# Tuning a nanobody against ferrous iron transport protein A

The target is ferrous iron transport protein A from Bacillota, possibly a single domain of it: MTLANSVKGQTVCIAAIKHPMVRAQAIRFGISEGETVMIQEIIPAGPVIVRKKHQELAIGRKMAEDIQITLVS

The starting binder is a nanobody of 124 residues: QVQLQESGGGLVQPGSSLRLSCAASGFTFSYYDMHWVRQAPGKGPEWVSSISRNGDKTNYATSVKGRFSISRDNPSKTLYLQMNSLRPEDSAVYYCAAFLFDSDYWLYISLVYRGQGTQVTVSS

This is the structural model for those sequences.
Amino acid sequence: MTLANSVKGQTVCIAAIKHPMVRAQAIRFGISEGETVMIQEIIPAGPVIVRKKHQELAIGRKMAEDIQITLVS
Amino acid sequence: QVQLQESGGGLVQPGSSLRLSCAASGFTFSYYDMHWVRQAPGKGPEWVSSISRNGDKTNYATSVKGRFSISRDNPSKTLYLQMNSLRPEDSAVYYCAAFLFDSDYWLYISLVYRGQGTQVTVSS
Repeated sequence: MTLANSVKGQTVCIAAIKHPMVRAQAIRFGISEGETVMIQEIIPAGPVIVRKKHQELAIGRKMAEDIQITLVS
Repeated sequence: QVQLQESGGGLVQPGSSLRLSCAASGFTFSYYDMHWVRQAPGKGPEWVSSISRNGDKTNYATSVKGRFSISRDNPSKTLYLQMNSLRPEDSAVYYCAAFLFDSDYWLYISLVYRGQGTQVTVSS
């Protein structure tokens, strides 16, 4: 299950980020394996909007495809 | 200090028009795709529309397509939303936001900058 296939309103845990460049970029924004995020919006043909604490992030569709997740709730 | 300030909301009757504005400062406006997002009471945020950084590409949620028109003026750092044929279900707080949207499917992550919103209420 990837971040790109998530559903608005879910809380998910980052399970794996396969690509080193994606992992390095995501870590700069506090997106790393073991972290949880809430799926705020899925924009058609566009980014996934996630919320982490006080921060909203737009994650490009191609990056979101590389981020593996598990459902928390 | 990034600032986005929405204005132009109000109380109107169904079928009316409103034009929302969003004034931007504290960042390079022309580097960002701009968006309108709305939130009705008891509902999560709903993406409404986007416009590319140079204004040549626009997108709309199906619920507003054909009724709303997004535009921007980069010299004045201002984003607009023309809302026509307003319906009660359009009632919400409308927020402008800045984040990348259409980067040709490349890898990216972007902070979302968002304003405090302007209230639109459509009721008879």

Numbering runs sequentially along each chain and follows no antibody scheme. All structures here are modelled, so every effect on binding is a prediction and not a measurement.

The site spans a strand and its neighboring helices. Binder residues Y108, S110 and V112, in the CDR3 loop, form backbone hydrogen bonds with target G60, A58 and E56, respectively. To one side, binder I109 meets a hydrophobic patch of target F29, I59 and M63. To the other, binder F99 and F101 cover target I43 and P47, with framework residues P45 and W47 lying against the target nearby.

Each trial alters the incumbent, the best design so far, and is compared with it.

## Trial 1: I109S

Replacing binder I109 with serine makes predicted binding far weaker. Isoleucine rests against target F29, I59 and M63, and a small polar side chain probably cannot cover that nonpolar surface. The variant cannot be placed reliably, so its contacts are unknown. The starting design remains the incumbent.

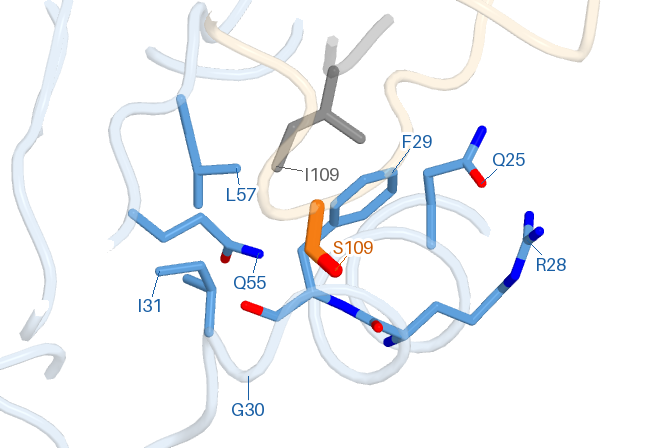
I109S is overlaid on the earlier pose, with the old side chain gray, the new one orange and target residues, including F29, I31 and L57, blue. These views use one predicted model apiece and draw its polar contacts as dashes; some don't hold up in repeat predictions, and the text doesn't count them.

## Trial 2: L100F

With L100F in CDR3, computed binding is essentially unchanged. Leucine only grazes target P47 and A58, and phenylalanine grazes P47, which suggests that the position is peripheral. Binder W106 gains a contact with target H19 without evident benefit, and the substitution is not kept.

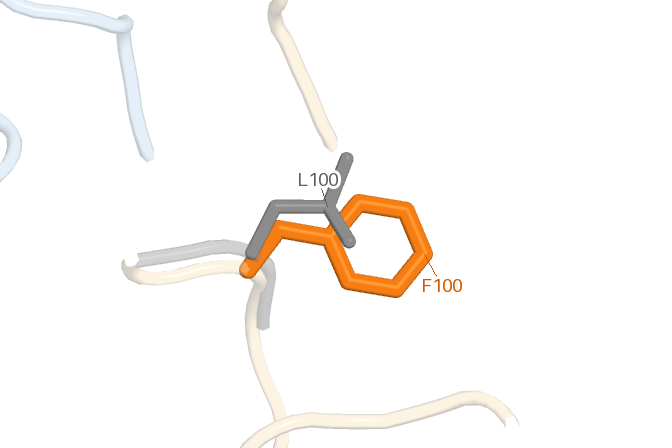
L100F is shown with no target residue close enough to draw.

## Trial 3: Y108F and I109F

The CDR3 pair Y108F and I109F ranks lower than the incumbent. Without its hydroxyl, residue 108 still touches target G60 and bonds to its backbone. F109 retains the isoleucine's partners and also reaches target Q25 and A26. The ring may crowd that helix, although the two substitutions cannot be judged separately.

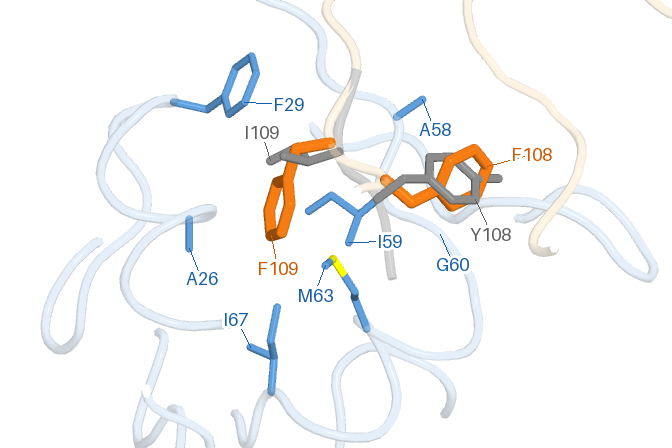
Y108F and I109F appear with target A26, F29, I59, G60 and M63.

## Trial 4: Y108F and I109M

When Y108F is paired with I109M, the modelled interaction gets weaker. Methionine keeps target F29, I59 and M63 and adds A26, while F108 holds the backbone bond to target G60 but no longer rests against it. A flexible chain may fit the patch less well than branched isoleucine, though either substitution could be responsible.

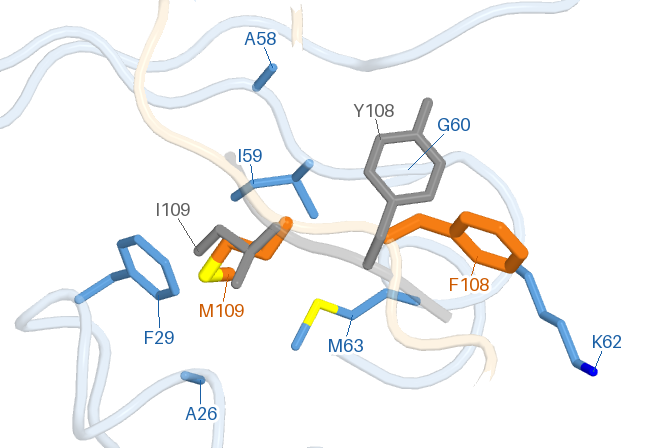
Y108F and I109M are shown near target A26, F29, G60 and M63.

## Trial 5: Y105H and Y108M

Together, Y105H and Y108M leave predicted binding about level. CDR3 residue 105 gives up a marginal contact with target K62. M108 preserves the backbone bond to target G60 without the tyrosine's packing. An aromatic ring at 108 thus seems dispensable in this combination, but the incumbent stays.

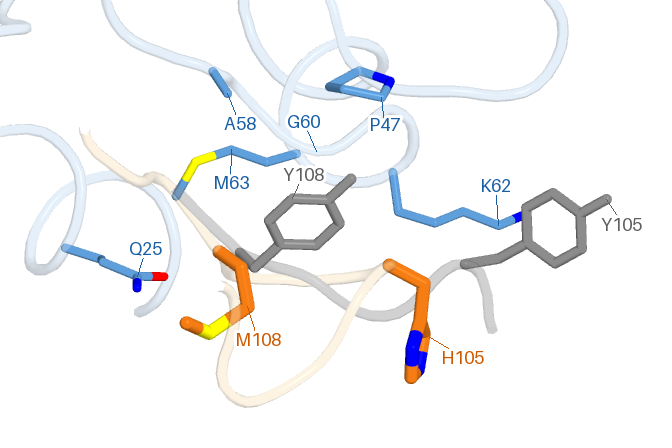
Y105H and Y108M appear with target P47, A58, G60 and K62.

## Trial 6: L107W and L111K

Computed binding goes up with L107W and L111K. In CDR3, L107 lies against target K62 and M63, whereas tryptophan meets V22 on another helix. L111 sits against target F29, Q55 and L57, whereas lysine only brushes these and E56.

The broad indole may suit the nonpolar helix surface, and lysine may benefit from the nearby negative charge of E56. Neither effect is isolated, and both substitutions enter the new incumbent.

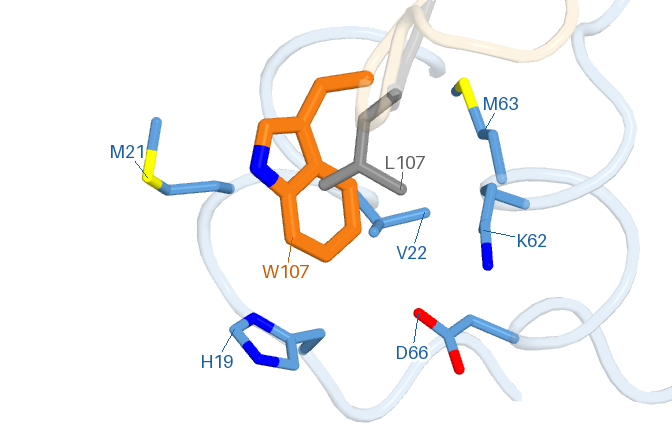
L107W is shown among target H19, M21, V22, K62 and M63.

## Trial 7: F101I

F101I weakens the modelled interaction. The binder's phenylalanine spreads across target I43, A45, G46 and P47. Isoleucine loses I43 and only skims the rest. Hydrophobicity alone appears insufficient at this CDR3 position, where the reach and flat face of a ring may matter.

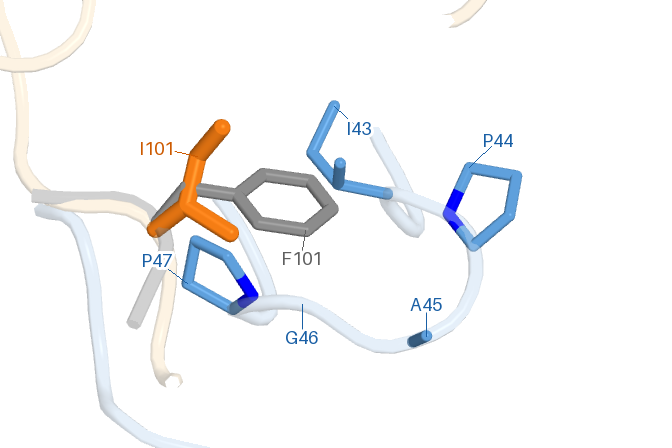
F101I appears beside target I43, P44, A45, G46 and P47.

## Trial 8: W107T

Predicted binding is weaker after W107T. Tryptophan contacts target V22, while threonine contacts M21 and Q25 as well, so the list of partners does not explain the result. The larger side chain may simply bury more nonpolar surface. The incumbent keeps W107.

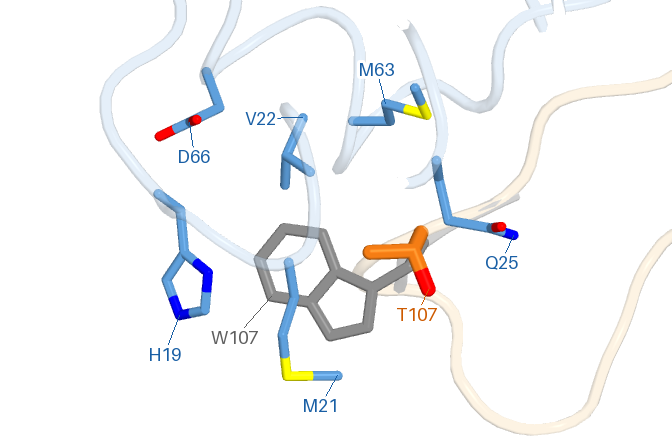
W107T is shown with target M21, V22, Q25 and M63.

## Trial 9: K111P

The K111P variant ranks lower. Lysine's light contacts with target F29, Q55, E56 and L57 give way to proline resting on F29. Elsewhere, binder H35 gains target I43, but binder F101 loses I43, G46 and P47. Proline restricts the backbone between the strand-pairing residues S110 and V112, and may thereby shift the rest of CDR3.

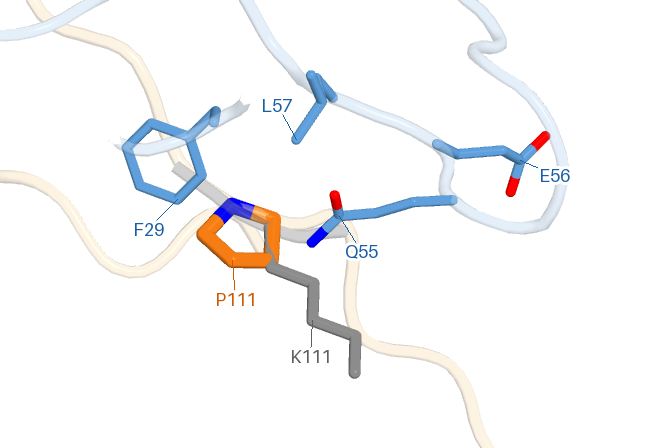
K111P appears with target F29, Q55, E56 and L57.

## Trial 10: Y108R

On substituting arginine for binder Y108, computed binding goes down. The backbone bond to target G60 survives, but the packing there is lost. New hydrogen bonds link binder W106 to target K62, and binder W107 and I109 to target Q25. Because methionine loses the same packing without net cost in trial 5, arginine's charge near target R61 and K62 is a plausible difficulty.

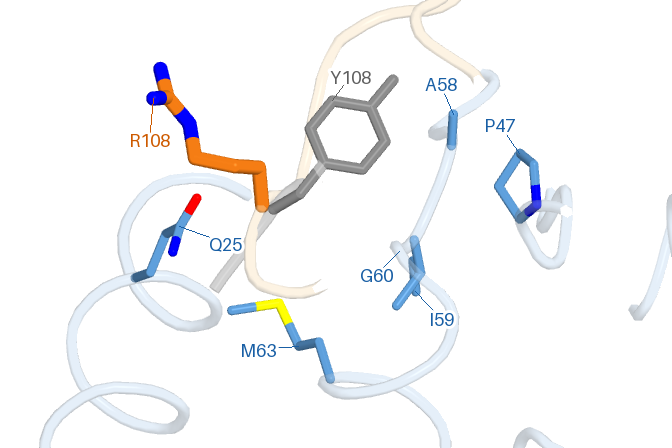
Y108R is shown near target Q25, P47, A58 and G60.

## Trial 11: F101T and Y105E

Combining F101T with Y105E gives weaker predicted binding. Threonine holds none of the ring's contacts around target I43 and P47, while glutamate just reaches target K62 from a previously unengaged position. Binder I109 gains target A26, but Y108 loses its packing on target G60, and framework R114 approaches the like charge of target R51. Loss of the ring would fit trial 7, although this pair does not isolate it.

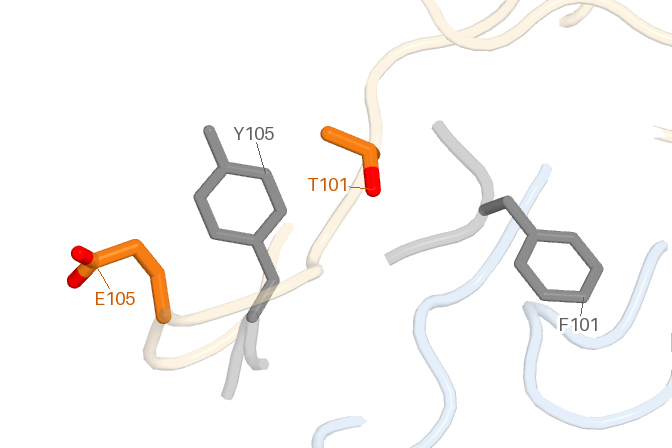
F101T and Y105E are shown with the old binder laid onto the new pose and no target residue close enough to draw.

## Trial 12: W106D

The modelled interaction gets stronger with W106D. Tryptophan at this CDR3 position makes a backbone hydrogen bond with target M63. Aspartate extends the backbone bonding across R61, K62 and M63, and also nestles against R61 and K62.

The smaller residue probably lets the loop approach the start of this helix, where a negative charge would complement both the basic side chains and the helix dipole. D106 joins W107 and K111 in the incumbent.

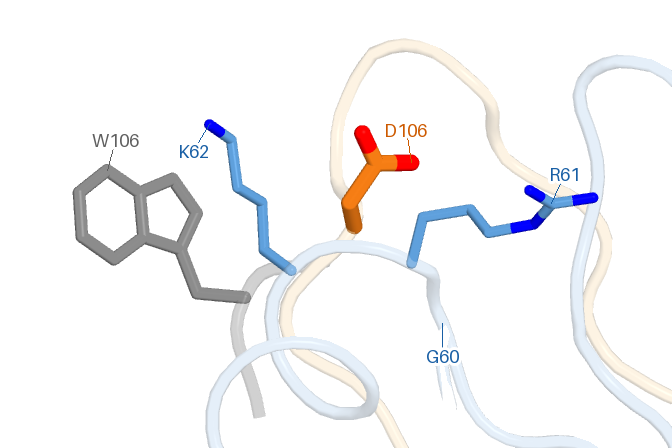
W106D appears with target G60, R61 and K62, with the old binder laid onto the new pose.

## Trial 13: F99W and I109F

With F99W and I109F, computed binding goes down sharply. W99 keeps the same target partners, I43, P47, I49 and A58. F109 extends beyond the isoleucine's patch to target Q25, A26, I31 and I67. Binder Y108 gains target A58, but F101 loses its hold on target I43, G46 and P47. The combined bulk may force CDR3 into a poorer fit.

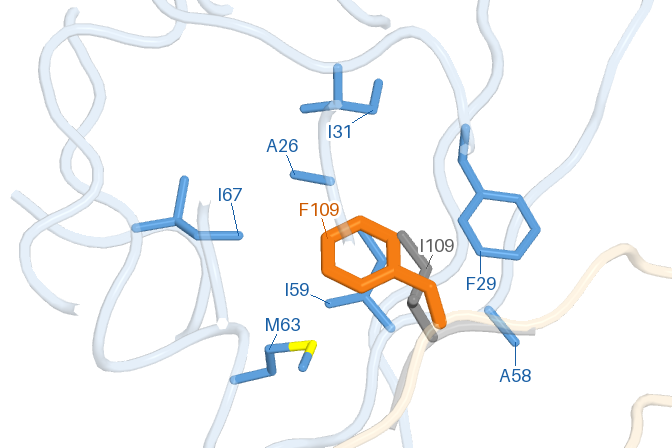
I109F is shown among target A26, F29, I31, I59, M63 and I67.

## Trial 14: Y108I and I109F

The design carrying Y108I and I109F ranks far lower. The incumbent's Y108 now lies against target P47 and G60, whereas isoleucine retains only the backbone bond to G60. F109 adds target Q25, A26 and I67, while binder F101 loses target I43. Every variant with F109 has ranked lower, which suggests crowding, though it is never tested alone.

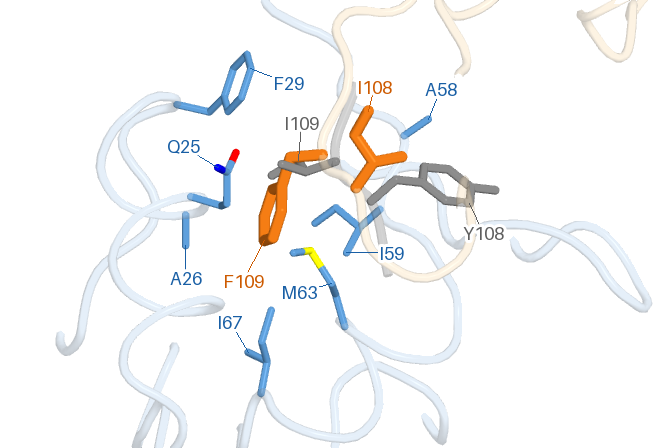
Y108I and I109F appear with target Q25, A26, F29, I59 and M63.

## Trial 15: S103I and Y108I

S103I and Y108I together weaken predicted binding. CDR3 residue 103 loses a faint contact with target A45. I108 keeps the backbone bond but gives up the tyrosine's packing against target P47 and G60. A new hydrogen bond from the backbone of binder I109 to target Q25 apparently does not compensate.

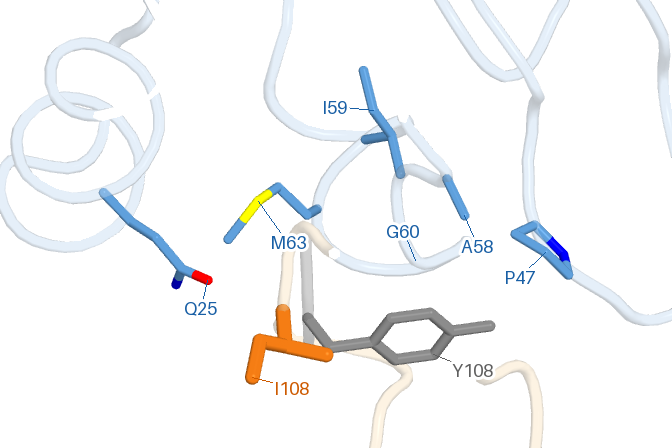
Y108I is shown with target Q25, P47, A58 and G60.

## Trial 16: Y108I

On its own, Y108I ranks lower than the incumbent. Packing against target P47 and G60 again disappears, while the G60 bond persists and binder W107 and I109 gain hydrogen bonds to target Q25. This substitution could therefore account for the preceding result. Isoleucine, short and branched near the backbone, may lie along this surface less readily than tyrosine or methionine.

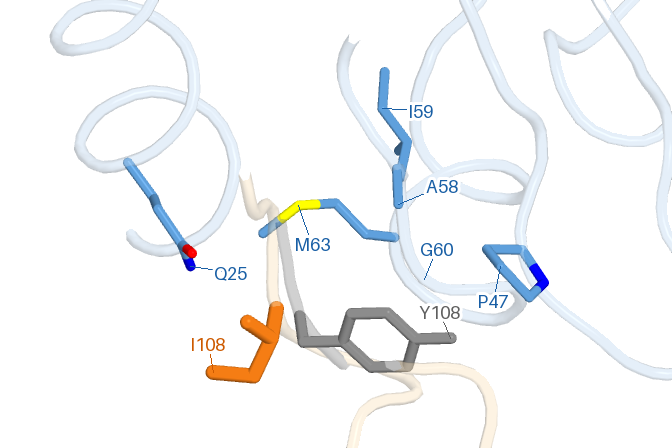
Y108I appears beside target P47, A58, I59 and G60.

## Trial 17: N59M and V112Y

Predicted binding is stronger with N59M and V112Y, and both are kept. In CDR2, N59 lightly touches target P44, whereas methionine has no stable partner. In CDR3, Y112 preserves valine's contacts with target I49, E56, L57 and A58, along with the backbone bond to E56.

Elsewhere, binder Y108 gains target A58 and I59. Framework P45 trades target K8 and Q40 for E41, and framework W47 loses a hydrogen bond to E41. Tyrosine may cover the strand more fully, but neither substitution can be credited alone.

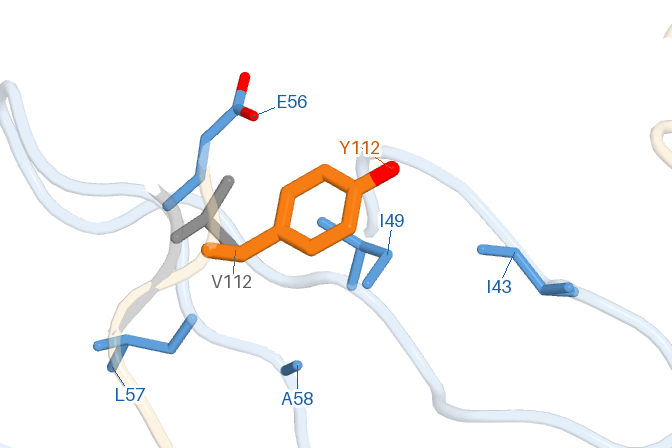
V112Y is shown with target I43, I49, E56, L57 and A58.

## The resulting design

The best design overall has this sequence: QVQLQESGGGLVQPGSSLRLSCAASGFTFSYYDMHWVRQAPGKGPEWVSSISRNGDKTMYATSVKGRFSISRDNPSKTLYLQMNSLRPEDSAVYYCAAFLFDSDYDWYISKYYRGQGTQVTVSS

It carries N59M, W106D, L107W, L111K and V112Y, ranks far higher than the starting nanobody, and has a confidently predicted interface.

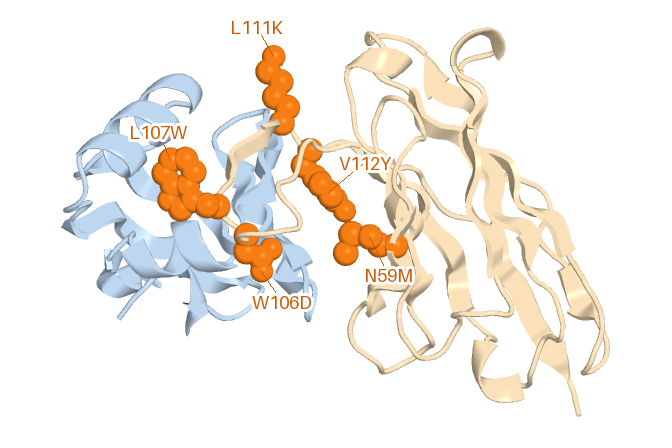
The final complex shows the target in pale blue and the binder in pale orange, with side chains that differ from the start as orange spheres.

## What this target wants from a binder

The predictions favor an interface carried by CDR3 residues 106 to 112, whose backbone bonds to target E56, A58 and G60 and to the helix beginning at R61. Along this binder segment, they favor a small acidic aspartate at 106, a broad tryptophan at 107 near target V22, and tyrosine at 108 over target P47 and G60. Position 109 is best served by isoleucine against target F29, I59 and M63. Lysine at 111 and tyrosine at 112 belong to favored pairs, so their individual contributions are less certain.

Binder F99 covers target P47 and A58. Phenylalanine is also preferred at 101, although it is not among the main contacts of the final model.

The predictions argue against serine at 109, arginine or isoleucine at 108, threonine at 107, proline at 111 and smaller residues at 101. Paired substitutions also caution against enlarging residue 109. Several variants gain contacts and still rank lower, so the fit of each side chain appears to matter more than how many neighbors it reaches.